# Fitting a minibinder to a molybdopterin synthase sulfur carrier

A phenylalanine side chain stands out from a β-strand of the molybdopterin synthase sulfur carrier subunit from Actinomycetota. With a nearby leucine and alanine, it forms a nonpolar patch bordered by charged residues. This protein is our target, and the binder is a 68-residue miniprotein.

Target sequence: MPSVTVRIPAVLAQVGDGRTAIPVEAGTVGGALEALFAVLPQLRVHVFDESGGIRPHVALFHEGRTVRGVAGLAGPVAHGDVVTVLQAVSGG

Starting binder sequence: PIVFSDEDLEALREYVRTAKASGSDVDLSFLFGGEHIVSLSDLEEYLDRYKDDPALREVLETMLEVLQ

The predicted pose of the binder on its target:
């Protein structure tokens, strides 16, 4: 299994264990997120909605591309890759 | 208002650098709730539209700077 790093914003790190960079082993982008949630299950609700879709103000990036939908999550990862989670809340 | 830590902004810079190097479009739609795709060609319009939102302006200016 490739070793990858999942980076999460500081606000989600506080919901988890304080780390903003979590090393996981996974073969796909979605697998990296599932490996993260296996360790820190409380983070799942902040990334995915109840239907399994990525929340609208959450972005996933991998190798300079936005990860979208089932096809994006199935994308392969390599050793040393970073999967980045960002979260934006638009003001009223 | 949107608030990004310094670490978040650096991650966003790295995303844009990598997208530029690979010729990929930059997708900023998450800043706007995913309602529509915001392309790099739209950045000048968005900078003008949101010039009074300091956090959003900083993000957009950072993206434009990286793309030069």
């Amino acid at each position: 299994m490739p070793s990858v790093t999942v980076r999460i914003p500081a606000v989600l790190a506080q919901v988890g264990d304080g780390r903003t960079a979590i090393p996981v082993e996974a073969g796909t982008v979605g697998g990296a997120l599932e490996a993260l949630f296996a360790v820190l299950p409380q983070l799942r609700v902040h990334v995915f909605d109840e239907s399994g879709g990525i929340r609208p103000h959450v972005a996933l990036f991998h190798e300079g591309r936005t990860v979208r939908g089932v096809a994006g999550l199935a994308g392969p990862v390599a050793h040393g890759d970073v999967v980045t989670v960002l979260q934006a809340v638009s003001g009223g | 208002p949107i608030v990004f830590s310094d670490e978040d902004l650096e991650a966003l810079r790295e995303y844009v650098r990598t997208a530029k190097a690979s010729g990929s479009d930059v997708d900023l739609s998450f800043l706007f709730g995913g309602e529509h795709i915001v392309s790099l060609s739209d950045l000048e319009e968005y900078l003008d539209r949101y010039k009074d939102d300091p956090a959003l302006r900083e993000v957009l200016e950072t993206m434009l700077e990286v793309l030069q």

Changes in binding are judged from predicted complexes, so structures and outcomes alike are computed, not measured in the laboratory.

At the start, the binder's first helix places Leu12 against target Phe61 and Leu86, and Tyr15 against target Phe61 and the loop from Gly64 to Thr66. In the binder loop that follows, Asp27 forms a salt bridge with target Arg68, while Phe30 rests on the nonpolar patch. Every mutation is made in the binder, and each design is compared with the baseline, the best design up to that point.

## Phe30→Met and Ile37→Thr

Both positions lie in binder loop regions. Phe30 contacts target His57, Ala59, Leu86 and Ala88, while Ile37 only grazes target Arg68. Introducing Phe30→Met and Ile37→Thr sharply decreases predicted affinity, and the baseline stands. No reliable bound arrangement emerges. Losing the flat aromatic ring is a plausible cause, but the two mutations cannot be separated.

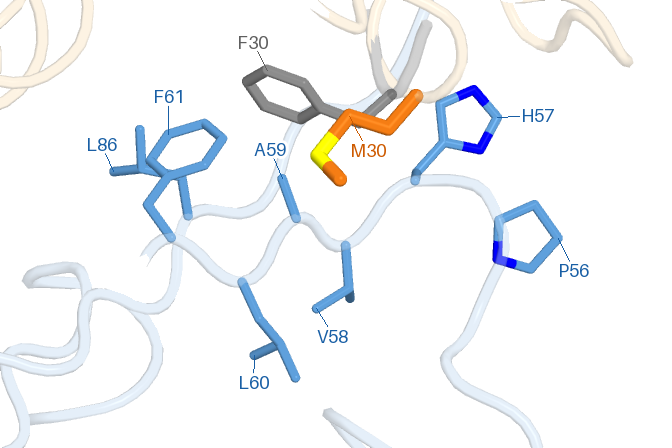
Phe30→Met, overlaid on the earlier pose near target His57, Ala59 and Leu86, with the old side chain gray, the new one orange and target residues blue. Dashes in these pictures mark polar contacts in a single prediction; a bond that most other predictions lack is treated as absent in the text.

## Ala11→Val

Ala11, on the binder's first helix, scarcely reaches target Thr84. Ala11→Val appears to improve modelled binding and enters the baseline. Valine packs against target Phe61 and Thr84, although binder Phe30 loses contact with target Leu86. The added methyl groups probably fill space that alanine leaves empty between helix and sheet.

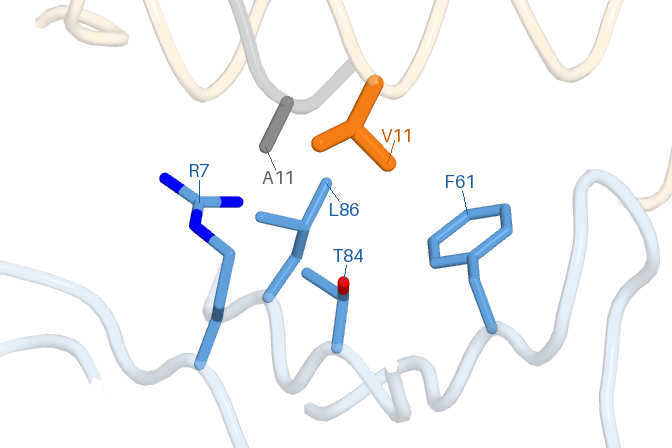
Ala11→Val beside target Arg7, Phe61, Thr84 and Leu86.

## Phe30→Trp

Binder Phe30 now lies against target His57, Val58, Ala59 and Ala88. The predicted binding outlook for Phe30→Trp is positive, and the mutation is carried forward. Tryptophan gives up target Val58 but keeps the other contacts and reaches Leu86 and Gln87. Its larger, fused ring system seems to span the neighboring strands more fully.

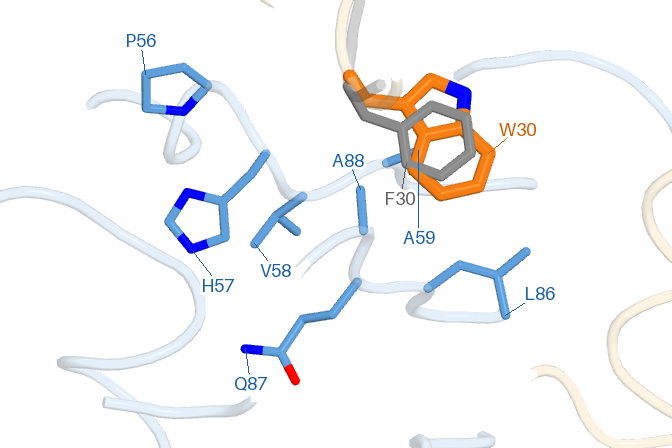
Phe30→Trp among target His57, Ala59, Leu86, Gln87 and Ala88.

## Phe4→Leu, Ser5→Gln, Asp27→Ile and Leu31→Phe

Of these binder loop residues, Phe4 brushes target Gln87, Ser5 has no persistent partner, Asp27 pairs with target Arg68, and Leu31 skims target Ala88. Applied together, the mutations yield a much looser predicted binder and are discarded. The design cannot be placed on the target with confidence. Isoleucine cannot form the Arg68 salt bridge, which may contribute, though any of the other mutations could share responsibility.

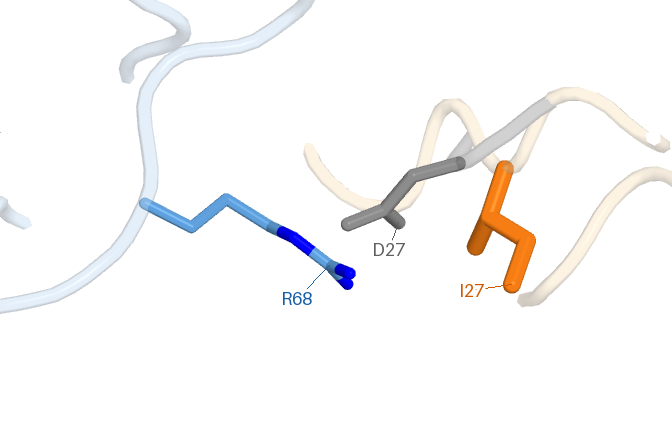
Asp27→Ile, overlaid on the earlier pose beside target Arg68.

## Ser29→Val

Ser29, in the binder loop, makes only marginal contact with target Pro56. Introducing Ser29→Val greatly decreases predicted affinity, so serine stays. No dependable complex is obtained, and so slight an original contact does not explain why. One possibility is that β-branched valine disfavors the loop conformation that presents the adjacent Trp30.

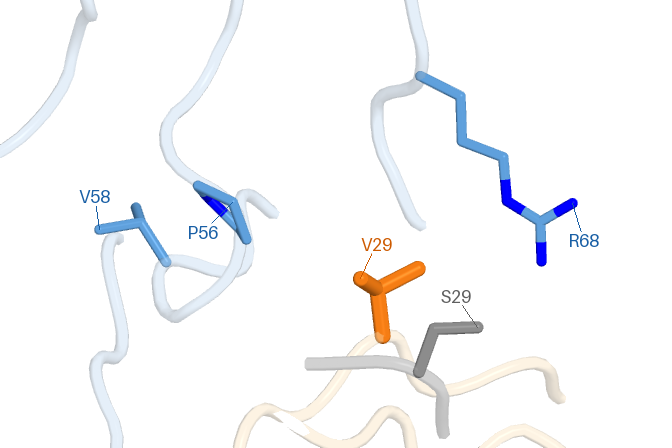
Ser29→Val with target Pro56, Val58 and Arg68.

## Trp30→Tyr

Binder Trp30 covers target His57, Ala59, Leu86, Gln87 and Ala88. Trp30→Tyr appears to impair modelled binding severely, and tryptophan is retained. Tyrosine gains a backbone hydrogen bond to target His57 and contact with Val58, but no longer reaches Gln87. Binder Tyr15 also separates from target Arg65. The new hydrogen bond apparently cannot make up for the breadth and shape of the indole ring.

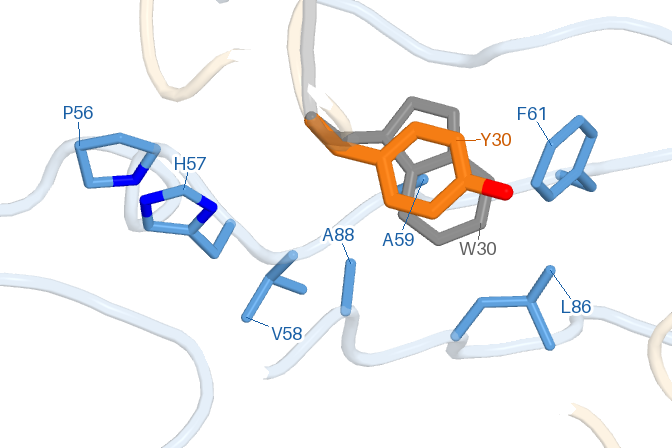
Trp30→Tyr near target His57, Val58, Ala59, Leu86 and Ala88.

## Glu7→Asp

Glu7, early in the binder's first helix, forms a salt bridge with target Arg7. For Glu7→Asp, the computed binding outlook is about neutral, and the baseline keeps glutamate. Aspartate makes the same salt bridge, presumably because the long, flexible arginine can accommodate a partner that is one methylene group shorter.

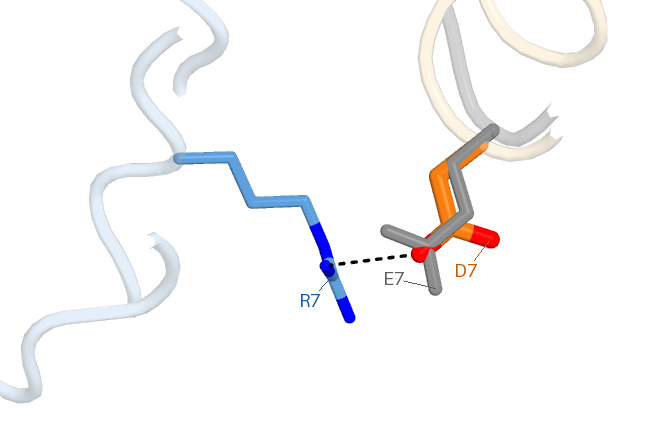
Binder Glu7→Asp beside target Arg7.

## Glu14→Phe

Glu14, farther along the same helix, rests against target Gly64. Glu14→Phe yields a binder predicted to be roughly equivalent to the baseline and is not adopted. The ring touches both target Glu63 and Gly64, while binder Tyr15 loses contact with target Arg65. Extra nonpolar surface may offer little beside a charged loop.

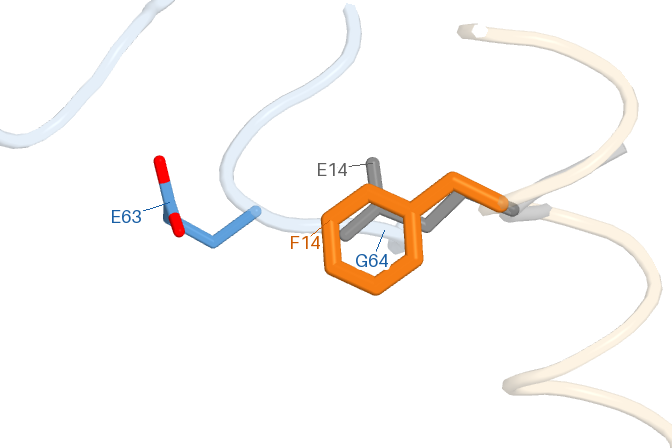
Glu14→Phe next to target Glu63 and Gly64.

## Val11→Leu

Binder Val11 sits against target Phe61 and Thr84. Introducing Val11→Leu causes a large drop in predicted affinity, and valine remains. Leucine keeps only the Thr84 contact, and binder Leu12 comes away from target Leu86. Taken together, the residues tried at position 11 suggest a space of limited size: alanine underfills it, valine fits, and the longer leucine disturbs nearby packing.

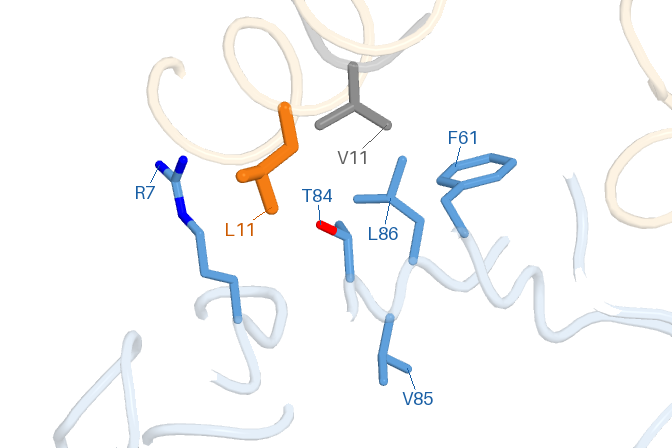
Val11→Leu among target Phe61, Thr84 and Leu86.

## Trp30→Leu

In the binder loop, Trp30 stretches from target His57 and Ala59 across to Leu86, Gln87 and Ala88. Trp30→Leu appears to weaken predicted binding greatly, leaving the baseline as it is. The bound position becomes too uncertain to assign contacts. Hydrophobicity alone seems insufficient here, since leucine is nonpolar but lacks a broad, flat face.

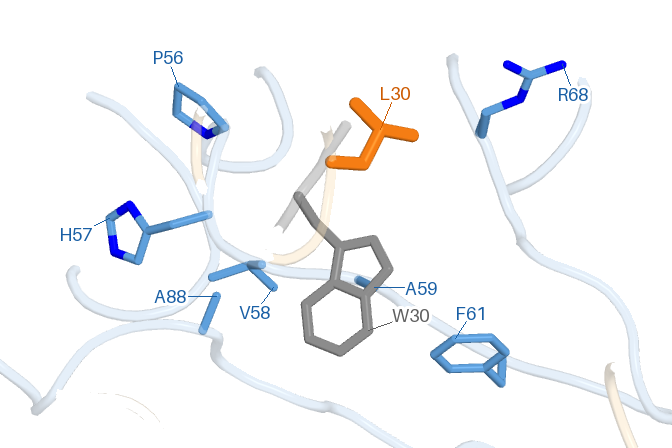
Trp30→Leu, overlaid on the earlier pose near target His57, Ala59 and Ala88.

## Asp8→Ser and Leu12→Phe

These residues lie a turn apart on the binder's first helix. Both touch target Leu86, and Leu12 also meets target Phe61. The predicted binding outlook for Asp8→Ser with Leu12→Phe is strongly negative, and the pair is set aside. No well-defined complex results. A bulky ring might crowd the space between helix and sheet, but this design alone cannot distinguish that effect from the loss of aspartate.

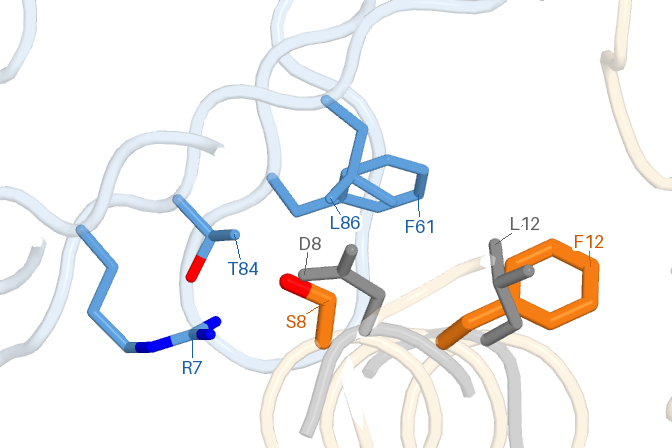
Asp8→Ser and Leu12→Phe, overlaid on the earlier pose near target Arg7, Phe61, Thr84 and Leu86.

## Thr18→Asn and Ser22→Asp

Toward the end of the binder's first helix, Thr18 contacts target Gly64 and Arg65, and Ser22 just reaches Arg65. Applying Thr18→Asn and Ser22→Asp yields a tighter predicted binder, which becomes the baseline.

Asn18 forms a hydrogen bond to the backbone of target Gly64 and lies against Arg65, while Asp22 makes a salt bridge with that arginine. Binder Tyr15 gives up its own Arg65 contact. Both new residues suit this loop, as glycine leaves its backbone accessible and arginine attracts a carboxylate, but their separate contributions are unknown.

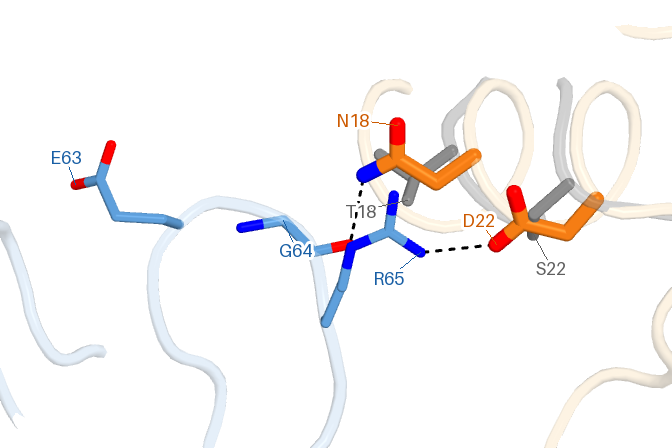
Thr18→Asn and Ser22→Asp alongside target Glu63, Gly64 and Arg65.

## Asp8→Asn, Tyr15→Thr, Trp30→Ser and Gly33→Glu

On the binder helix, Asp8 pairs with target Arg7 and touches Leu86, while Tyr15 lies on target Phe61 and Thr66. In the binder loop, Trp30 now adds a backbone hydrogen bond with target His57 to its packing, and Gly33 grazes target Pro56 and His57.

Introducing all four mutations decreases predicted affinity steeply, and none is kept. The binder has no convincing placement. Removing two large aromatic side chains probably strips away much of the packing surface, although no single mutation is isolated.

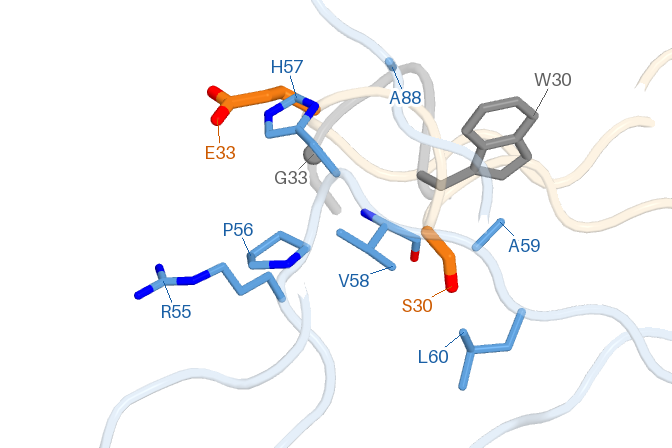
Trp30→Ser and Gly33→Glu, overlaid on the earlier pose near target Pro56, His57, Ala59 and Ala88.

## Asp25→Tyr

Asp25 lies in the binder loop and makes no lasting contact with the target. Asp25→Tyr appears to impair computed binding, so aspartate stays. Tyrosine finds no steady partner either, and the contacts therefore leave the result unexplained. An indirect effect on loop shape is possible.

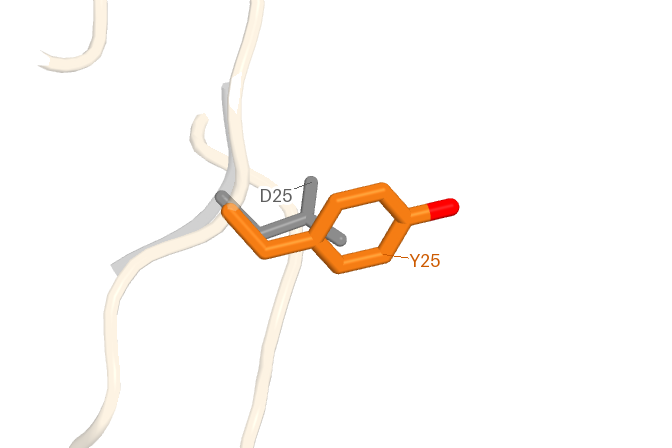
Asp25→Tyr, with no target residue close enough to be drawn.

## Asp8→Ser, Leu12→Ile, Glu14→Lys and Asp53→Asn

On the binder's first helix, Asp8 engages target Arg7 and Leu86, Leu12 meets target Phe61 and Leu86, and Glu14 touches target Gly64. Asp53, in a binder loop, has no stable target contact. The predicted binding outlook for the four mutations is positive, and all join the baseline.

Lys14 lies against target Glu63 and Gly64 and forms a salt bridge with Glu63, while binder Tyr15 gains contact with Gly64. Ser8 and Ile12 both keep target Leu86, but lose Arg7 and Phe61, respectively. Asn53 remains unengaged. Reversing the charge beside Glu63 is an attractive explanation, though it is not tested alone. Serine at position 8 is tolerated here, which casts suspicion on Leu12→Phe in the earlier pair.

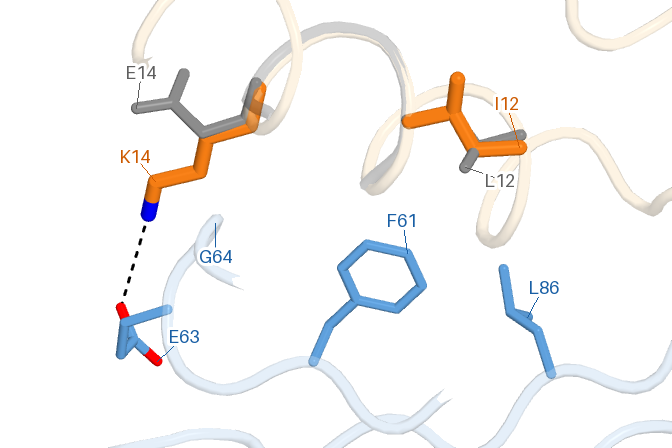
Glu14→Lys and Leu12→Ile with target Phe61, Glu63, Gly64 and Leu86.

## Phe4→Met and Phe32→Tyr

These binder loop residues sit at the fringe of the interface, Phe4 lightly touching target Gln87 and Phe32 target His57. Applied to the baseline, Phe4→Met and Phe32→Tyr yield a far looser predicted binder and are dropped. Met4 brushes target Leu86, and Tyr32 has no consistent contact. Such small shifts do not account for the loss, and one or both phenylalanines may instead support the binder's own structure.

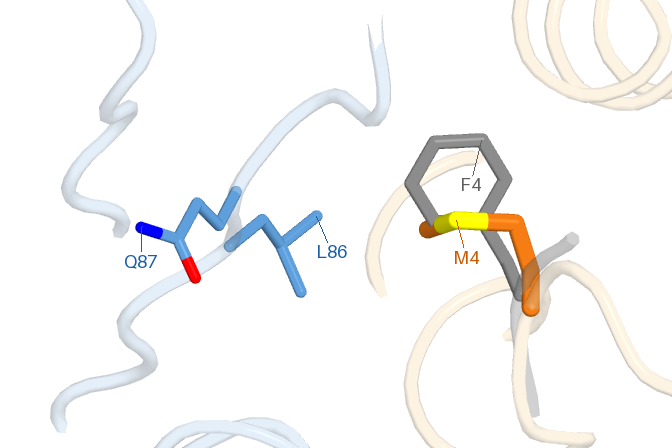
Phe4→Met near target Leu86 and Gln87.

## Leu31→Ile

Leu31, next to Trp30 in the binder loop, makes glancing contact with target Ala88. Introducing Leu31→Ile strongly decreases predicted affinity, and leucine is retained.

Several contacts are nevertheless gained: binder Ile31 and Phe4 settle against target Ala88, Val11 reaches target Leu86, and Trp30 reaches target Phe61. Meanwhile, binder Lys14 loses its packing and salt bridge with target Glu63, and Tyr15 leaves target Gly64. Moving the side-chain branch closer to the backbone may shift the binder toward the strands at the expense of the charged loop. Additional contacts need not mean a better fit.

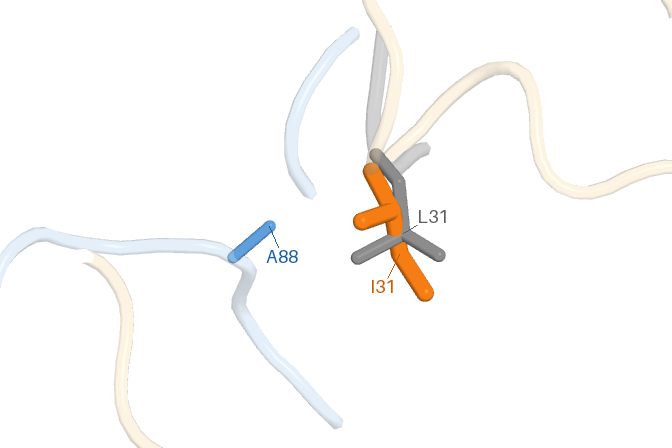
Leu31→Ile beside target Ala88.

## What the target wants from a binder

The best design carries Asp8→Ser, Ala11→Val, Leu12→Ile, Glu14→Lys, Thr18→Asn, Ser22→Asp, Phe30→Trp and Asp53→Asn. Its predicted binding is far better than that of the starting design, and its interface is modelled with confidence.

Final binder sequence: PIVFSDESLEVIRKYVRNAKADGSDVDLSWLFGGEHIVSLSDLEEYLDRYKDNPALREVLETMLEVLQ

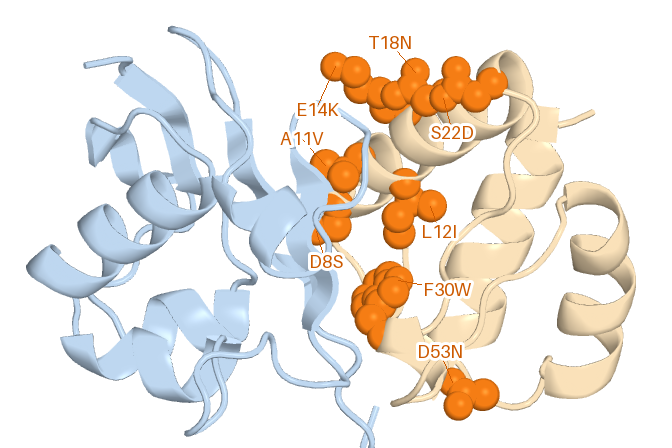
The whole final complex, with the target pale blue, the binder pale orange and side chains that differ from the start shown as orange spheres.

The predictions favor closely fitted nonpolar side chains over the target's strands. At binder position 30, tryptophan covers the surface from target His57 and Ala59 to Leu86, Gln87 and Ala88, and outperforms phenylalanine, tyrosine and leucine. At position 11, valine suits target Phe61 and Thr84 better than alanine or leucine does. An aliphatic residue at position 12 and the ring of binder Tyr15 complete this center, though neither position is varied alone.

Around it, the favored design matches the target's polar groups. Binder Lys14 pairs with target Glu63, Asn18 with the backbone of target Gly64, Asp22 with target Arg65, and Asp27 with target Arg68, although the evidence for each comes from combined mutations. Binder position 7 accepts either acidic residue.

The predictions argue against a smaller side chain at position 30, a longer one than valine at 11 and, less certainly, an aromatic ring at 12. They also disfavor the β-branched replacements tried on either side of Trp30. Binder Asp25, Ser29, Leu31 and the Phe4 and Phe32 pair are best left in place, since replacing them weakens predicted binding even though they have little or no contact with the target.